# An antibody Fv against bacterial acyl carrier protein

The target was bacterial acyl carrier protein: MKDIIKQTYMEVLEQTGAELLVPDLENDVILLESGLDSLGFAILVATLDEKLGFDPFTMMDRPFYPSTFGEFVDIYEKMNPNK

The starting Fv, numbered sequentially along each chain: VH: EVQLVESGGGLVQPGGSLRLSCAASGFNLWFRIMNWVRQAPGKGLEWVGEITSVLGLETTHYAESVKGRFTISRDDSKNSLYLQMNSLKTEDTAVYYCARLLLRIRGGTIYFAGFDPWGQGTTVTVSS VL: DIVMTQTPLSLSVTPGQPASISCKSSQSFRNSRVSNYANWVLQKPGQSPQRLIYEDSNRDSGVPDRFSGSGSGTDFTLKISRVEAEDVGVYYCMQRSEVSTFGQGTKLEIK

The predicted pose of the binder on its target:
Amino acid sequence: MKDIIKQTYMEVLEQTGAELLVPDLENDVILLESGLDSLGFAILVATLDEKLGFDPFTMMDRPFYPSTFGEFVDIYEKMNPNK
Amino acid sequence: EVQLVESGGGLVQPGGSLRLSCAASGFNLWFRIMNWVRQAPGKGLEWVGEITSVLGLETTHYAESVKGRFTISRDDSKNSLYLQMNSLKTEDTAVYYCARLLLRIRGGTIYFAGFDPWGQGTTVTVSS
Amino acid sequence: DIVMTQTPLSLSVTPGQPASISCKSSQSFRNSRVSNYANWVLQKPGQSPQRLIYEDSNRDSGVPDRFSGSGSGTDFTLKISRVEAEDVGVYYCMQRSEVSTFGQGTKLEIK
């Protein structure tokens, strides 16, 4: 899970002309300081939906805002219907 | 089912202010590109602006006709979109719709796939 | 800003006859990383707009196969192979590259 999310993150950076602002996407990395802007994250979630076959943010009953890359990955792992 | 419901329209004098609301159901506004579109009486559709929001970081774009006067915002905890309209002109008289801009990915290419859903609209009349 | 120009602006069609609506963009907006296509919107009398065709040629759910779309370069076309009474309304083309813009609309009426 984490590896495909990292790979997809890097693809979206390239597609949007953004740069990674941290050395590597470690679990403690702050998402909003890592390189993607709001549109970039919308593209990331849409790309992961295509690749993984689900979008966890449409499956959640209440808002949960991941602050870190680790929290973002964790949402995908917990909400994965296909384990 | 996916729905958008606008509210807050009404009659207002030139130079006045009005705040429109759009409540979303059947989907969350998180990581979505949300839009306002208006239609003056007997006229075509005119894009007003868009907002994309992630964890309180907002990216907005506005039509030149409303830039500096209108502000789009959202409250993700209420799953709601807002349009704050200031310094209203008679030319702002219209039905105002909210709409979701769809995003598709195919073969690593990004596609913007139009607006779906649209709300039912709310009417703003700017008149002396 | 990209201007979307529709022709004709009004169209009166006998039921069962074909209709064609042209949309032209003022410049190309396709590139190697982001692809922008024309989308088509229908507003039936007294109703909210609804998506009809997206990404030039894909019909939205529930849209009959008598509707077809195509595009090349700056030229986009919506065709109805056999117009029916339920097809009356205003048809808009639109695009989103950096901002969204709509064509002027084409009003379709039954003769």

All structures and changes in binding were predicted computationally, not measured.

## The first and third heavy-chain loops

Replacing heavy-chain Trp30 with Asn left predicted binding about the same. Neither the starting design nor this variant could be placed reliably on the target, so there were no contacts to compare at this position in CDR-H1. The starting sequence remained the working design.

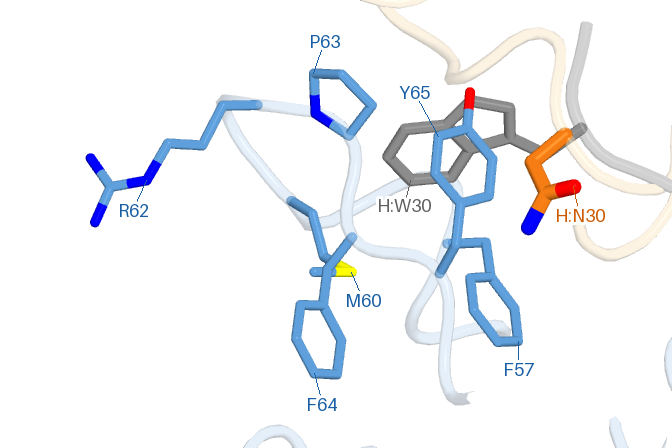
Heavy-chain Trp30 to Asn near target Phe57, Phe64 and Tyr65, with the old side chain gray, the new one orange and target residues blue. Only one of the repeated predictions is pictured each time, with dashes for its possible hydrogen bonds; a bond that most other predictions lack is treated as absent in the text.

Heavy-chain Gly108 to Ser, in CDR-H3, ranked level with the working design and was not kept. Ser108 formed a hydrogen bond to target Gln15, but through its backbone, an interaction that does not require a serine side chain.

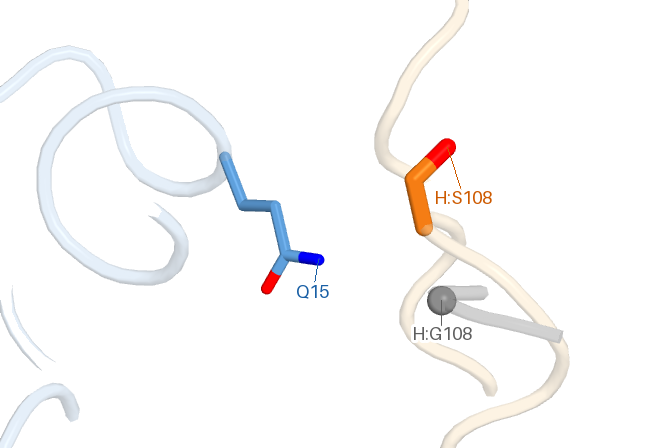
Heavy-chain Gly108 to Ser beside target Gln15.

Pairing heavy-chain Trp30 to Asn with heavy-chain Ile105 to Leu was predicted to improve binding, and this variant became the working design. Where the pose had been uncertain, Leu105 in CDR-H3 now rested against target Thr47, while Asn30 only grazed target Phe57, Phe64 and Tyr65. Because Asn30 alone had made no difference, the gain probably depended on the leucine, by itself or together with Asn30.

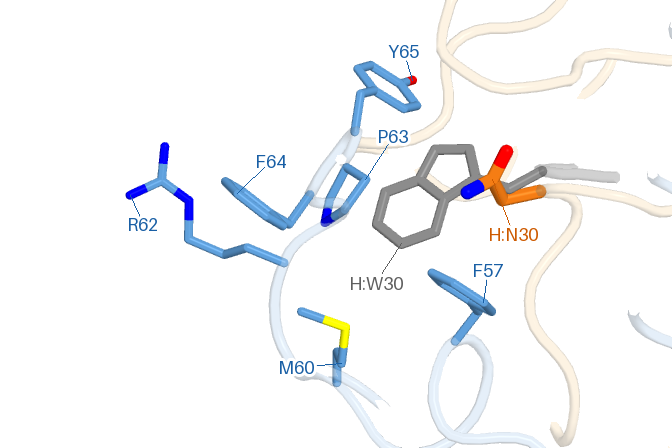
Heavy-chain Trp30 to Asn, with target Phe57, Pro63, Phe64 and Tyr65.

## The second heavy-chain loop

A variant with heavy-chain Val54 to Tyr and Leu55 to Ser ranked about the same and was set aside. Val54 had lain against target Ser38 and Phe41, and Leu55 against target Leu31, Leu32, Phe41 and Pro66. Ser55 made no lasting contact, but Tyr54 took over much of the leucine's site and hydrogen-bonded to the backbone of target Pro66. The larger residue may thus have compensated for the smaller, although contacts also shifted in other loops.

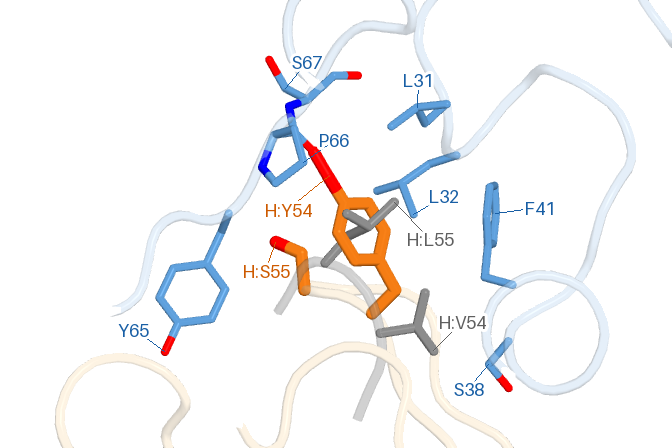
Heavy-chain Val54 to Tyr and Leu55 to Ser among target Leu31, Leu32, Ser38, Phe41 and Pro66.

Predicted affinity was higher with heavy-chain Thr52 to Ile, which was carried forward. Threonine had touched target Ser38, and isoleucine reached the adjacent Leu39 as well. Both side chains branch at the beta carbon, but isoleucine is longer and lacks the hydroxyl, so it probably offered a better nonpolar partner for the leucine on this target helix.

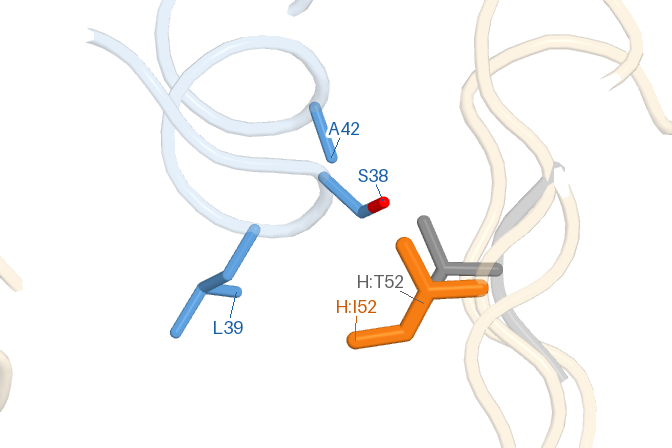
Heavy-chain Thr52 to Ile facing target Ser38, Leu39 and Ala42.

Heavy-chain Val54 to Ile, Gly56 to Tyr and Thr59 to Tyr together left the ranking essentially unchanged and were not adopted. Ile54 added target Ala42 to the valine's contacts, and Tyr56 lay against target Tyr65, which glycine had scarcely reached. However, Tyr59 exchanged a hydrogen bond to target Ser38 for simple packing, and heavy-chain Leu55 lost target Leu31. The gains and losses may have cancelled.

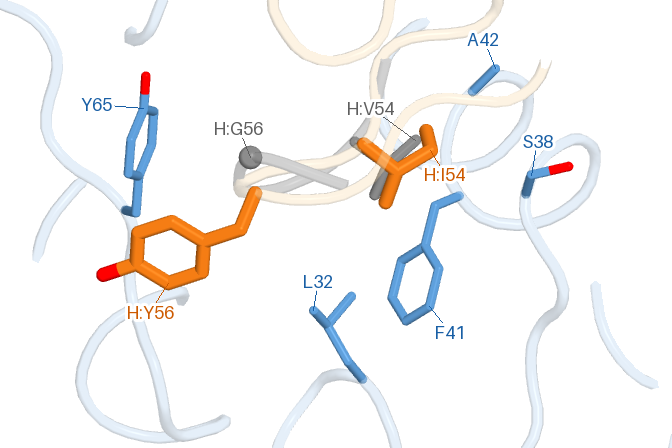
Heavy-chain Val54 to Ile and Gly56 to Tyr, with target Ser38, Phe41, Ala42 and Tyr65.

The combination of heavy-chain Leu55 to Trp, Leu57 to Phe and Ile110 to Val was predicted to bind far worse and was rejected. Trp55 retained target Leu31, Leu32 and Pro66 and added target Phe41, Tyr65 and Phe72, while Phe57 of the heavy chain stayed on target Leu32. In CDR-H3, the shorter Val110 kept target Ile43 but lost target Gln15. Crowding by the aromatic rings or the loss at position 110 could have been responsible, but the variant did not separate them.

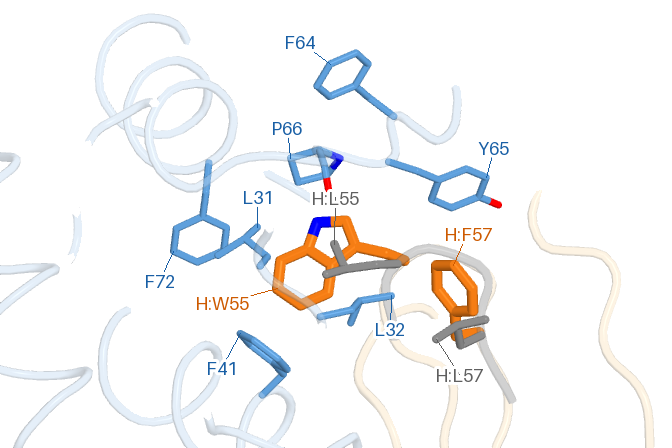
Heavy-chain Leu55 to Trp and Leu57 to Phe near target Leu31, Leu32, Phe41, Tyr65 and Phe72.

## The target helices and the loops around them

With heavy-chain Leu103 to Val, light-chain Arg33 to Asn and light-chain Asn58 to Lys, the Fv was a far better predicted binder, and all three replacements entered the working design. Val103 kept target Ile43 and gave up target Ala46. In CDR-L1, Arg33 had touched target Thr16 and Leu39 and formed a salt bridge with target Asp37. Asn33 instead sat against target Gln15 and hydrogen-bonded to its backbone, while heavy-chain Gly108 lost its own bond to that residue. Light-chain position 58 made no persistent contact before or after. The shorter side chains may have let the loops sit more comfortably on the helices, though no single replacement could be credited.

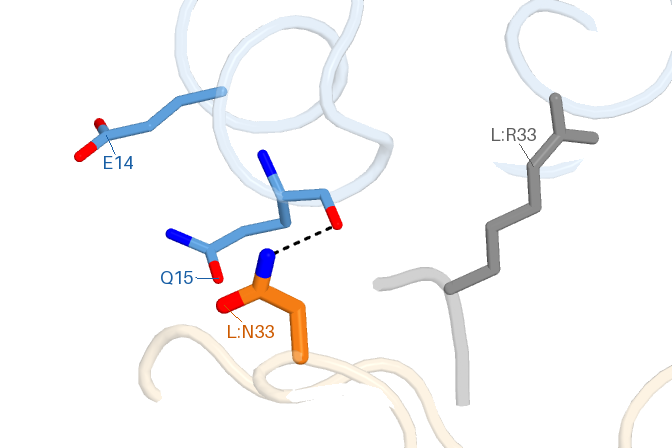
Light-chain Arg33 to Asn beside target Glu14 and Gln15, with the old binder superimposed on the new pose.

Heavy-chain Ile52 to His together with Leu105 to Phe ranked far lower, and neither was kept. His52 still met target Ser38 and Leu39, but with a more polar side chain. Leu105 had nestled among target Glu11, Val12, Gln15 and Thr47, its backbone hydrogen-bonded to that threonine. Phe105 gained target Ile43 but lost both target Val12 and the hydrogen bond. Either polarity at position 52 or a poorly fitting ring at 105 might explain the decline.

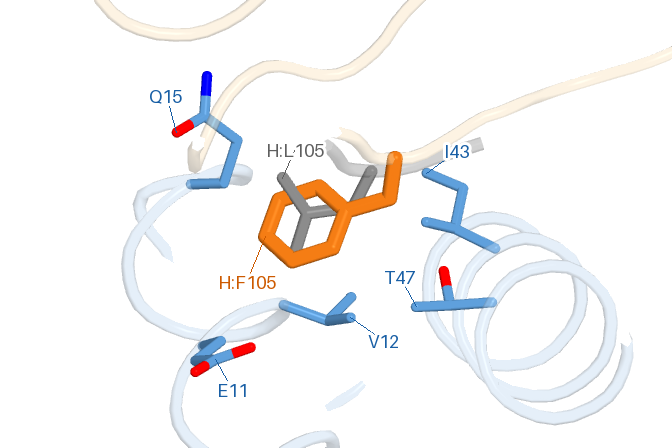
Heavy-chain Leu105 to Phe among target Glu11, Val12, Gln15, Ile43 and Thr47.

Heavy-chain Gly26 to Asn and Ile110 to Ala were together predicted to impair binding and were dropped. Position 26 lost only a glancing contact with target Thr58. Ala110 made a backbone hydrogen bond to target Gln15 but lacked the isoleucine's packing against target Gln15 and Ile43. Heavy-chain Leu105 also shifted from target Glu11 and Val12 toward Glu50, and heavy-chain Asn28 lost a hydrogen bond to the backbone of target Phe57. Reduced nonpolar bulk at position 110 was a plausible cause, though it was not tested alone.

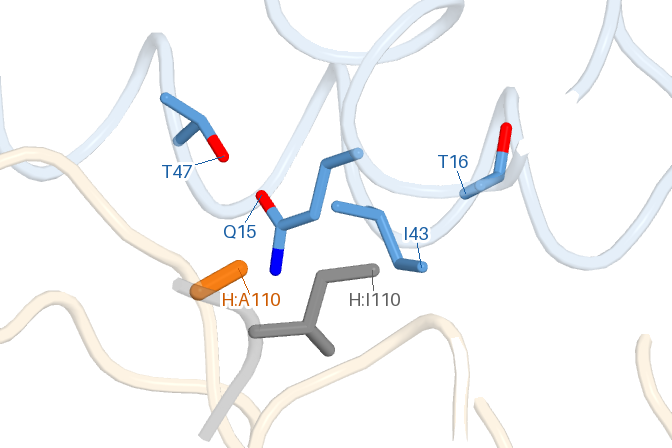
Heavy-chain Ile110 to Ala, with target Gln15, Thr16, Ile43 and Thr47.

## The heavy-chain contact surface

The variant carrying heavy-chain Asn28 to Thr, heavy-chain Arg106 to Lys and light-chain Phe29 to Pro was predicted to bind better and became the working design. Asn28 had touched target Thr58 and hydrogen-bonded to the backbone of target Phe57. Thr28 lay against both residues and bonded to Thr58 through its own backbone. Threonine's methyl group may have suited this partly nonpolar patch. The other two positions had no stable target contact in either form, but could have acted through loop shape.

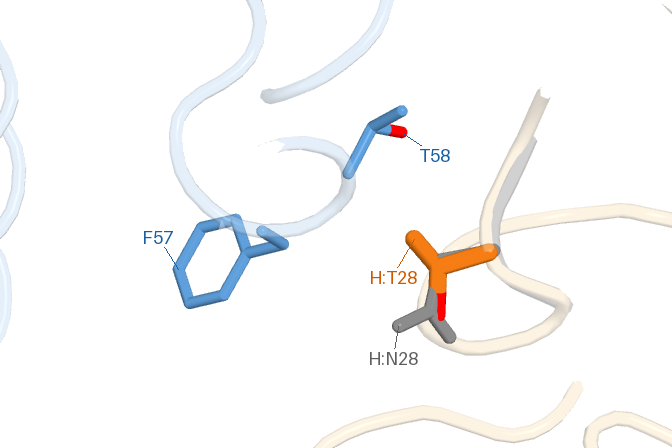
Heavy-chain Asn28 to Thr against target Phe57 and Thr58.

Predicted affinity was much lower after heavy-chain Arg32 to Thr, Ile52 to Pro and Leu105 to Phe, so the working design stood. Thr32 could not replace the arginine's salt bridge to target Asp55. Pro52 kept target Ser38 and Leu39, although proline may have strained the loop. Phe105 again reached target Ile43 and lost the backbone hydrogen bond to target Thr47, while heavy-chain Ile110 parted from target Gln15 and Thr16. New contacts from CDR-H1 did not offset these changes. Phe105 was suspect, but on both occasions position 52 had changed with it.

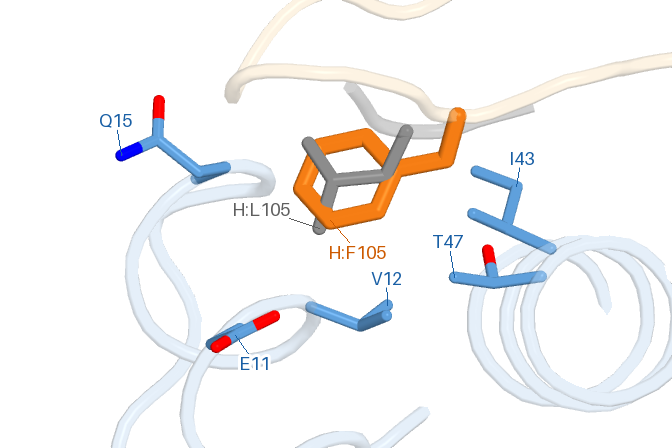
Heavy-chain Leu105 to Phe, surrounded by target Glu11, Val12, Gln15, Ile43 and Thr47.

Heavy-chain Gly56 to Asp with Tyr111 to His made no appreciable difference to predicted binding and was not retained. Asp56, like glycine, merely brushed target Tyr65, and neither residue at position 111 engaged the target consistently. Contacts lost elsewhere, including that of heavy-chain Leu55 with target Leu31, carried no evident cost.

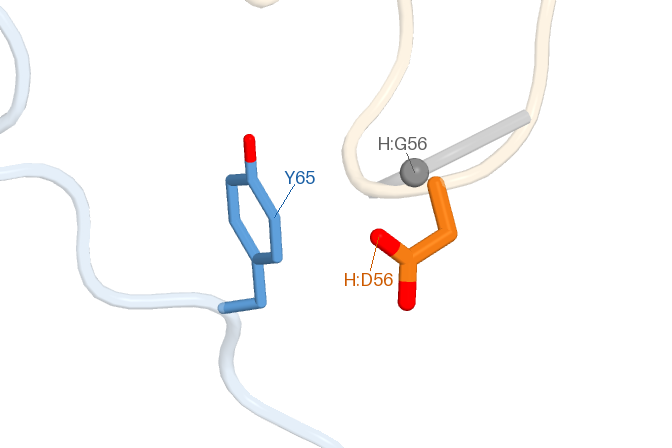
Heavy-chain Gly56 to Asp next to target Tyr65.

Heavy-chain Leu55 to Phe and Val103 to Phe gave a much poorer predicted binder, which was discarded. Phe55 gained target Phe57 and Phe72 but left target Leu32, and Phe103 touched target Ala42 as well as Ile43. Meanwhile heavy-chain Thr28, Phe31 and Ile33 lost target Phe57, Phe72 and Ala42, respectively. These were the very residues the new rings had reached, suggesting that the added bulk displaced existing contacts.

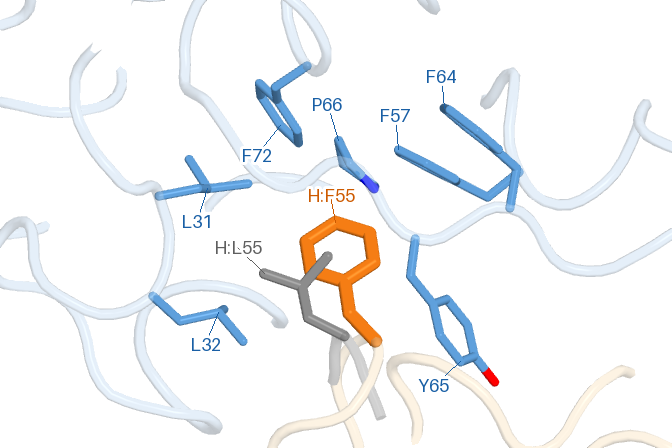
Heavy-chain Leu55 to Phe near target Leu31, Leu32, Phe57, Tyr65, Pro66 and Phe72.

## Polar positions in CDR-H3 and CDR-L1

Heavy-chain Arg104 to Leu ranked about equal to the working design, and arginine was retained. It had lain against target Glu50 and formed a salt bridge with it, whereas leucine only skimmed target Ile43 and Thr47. The bridge apparently contributed little overall, as can happen when the cost of removing water from two charges offsets their attraction.

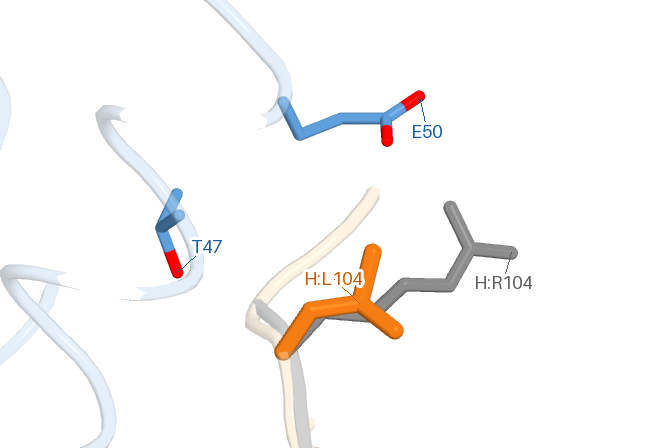
Heavy-chain Arg104 to Leu, with target Thr47 and Glu50.

Light-chain Ser32 to Lys left predicted affinity much as it was and was not adopted. Neither side chain held a contact with the target, so the added charge presumably found no partner there.

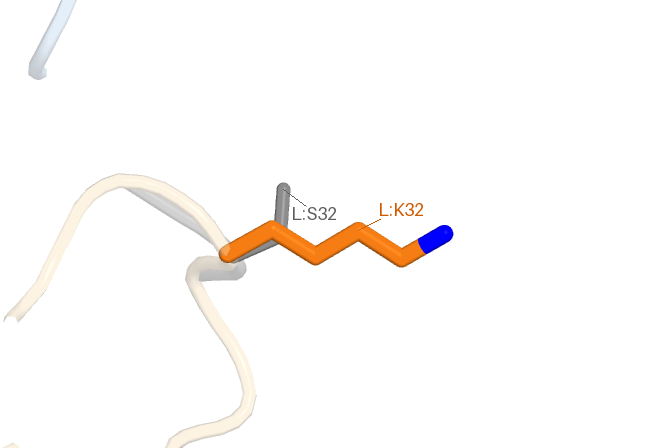
Light-chain Ser32 to Lys, with no target residue near enough to be drawn.

## The assembled interface

The best design carried heavy-chain Thr28, Asn30, Ile52, Val103, Leu105 and Lys106, with light-chain Pro29, Asn33 and Lys58. It was predicted to bind far better than the starting Fv, through a confidently modelled interface.

Its sequence: VH: EVQLVESGGGLVQPGGSLRLSCAASGFTLNFRIMNWVRQAPGKGLEWVGEIISVLGLETTHYAESVKGRFTISRDDSKNSLYLQMNSLKTEDTAVYYCARLLVRLKGGTIYFAGFDPWGQGTTVTVSS VL: DIVMTQTPLSLSVTPGQPASISCKSSQSPRNSNVSNYANWVLQKPGQSPQRLIYEDSKRDSGVPDRFSGSGSGTDFTLKISRVEAEDVGVYYCMQRSEVSTFGQGTKLEIK

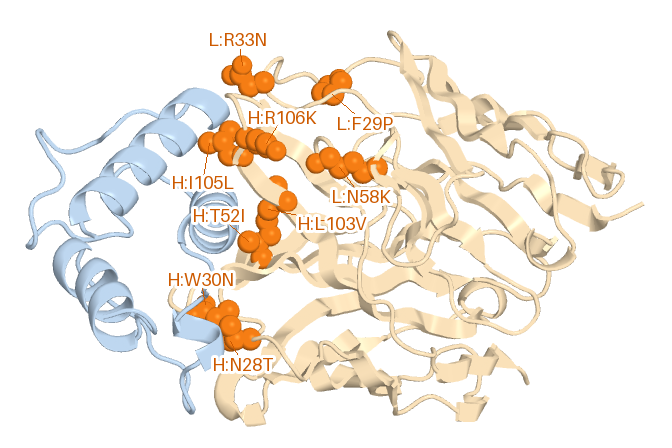
The whole final complex, with the target pale blue, the binder pale orange and side chains that differ from the start as orange spheres.

The predictions favored moderately sized aliphatic side chains against the target helices: heavy-chain Ile52 on target Ser38 and Leu39, heavy-chain Val103 and Ile110 on target Ile43, and heavy-chain Leu105 between target Val12 and Thr47. Heavy-chain Leu55 covered target Leu31, Leu32, Tyr65 and Pro66. Aromatic packing came from two residues that were never varied, heavy-chain Phe31 on target Phe41, Val45, Phe57 and Phe72, and heavy-chain Phe112 on target Leu39.

Small polar residues complemented this surface, with light-chain Asn31 and Asn33 hydrogen-bonding to target Gln15, heavy-chain Thr28 to target Thr58, and heavy-chain Thr59 to target Ser38. The salt bridge from heavy-chain Arg104 to target Glu50 appeared dispensable, whereas that from heavy-chain Arg32 to target Asp55 was never removed alone and would be safer to keep.

The predictions disfavored variants with aromatic rings at heavy-chain positions 55, 103 or 105, histidine or proline at 52, or a shorter side chain at 110, although each of these came with other replacements. Overall, they favored side chains that fitted alongside their neighbors over larger ones that simply touched more of the target.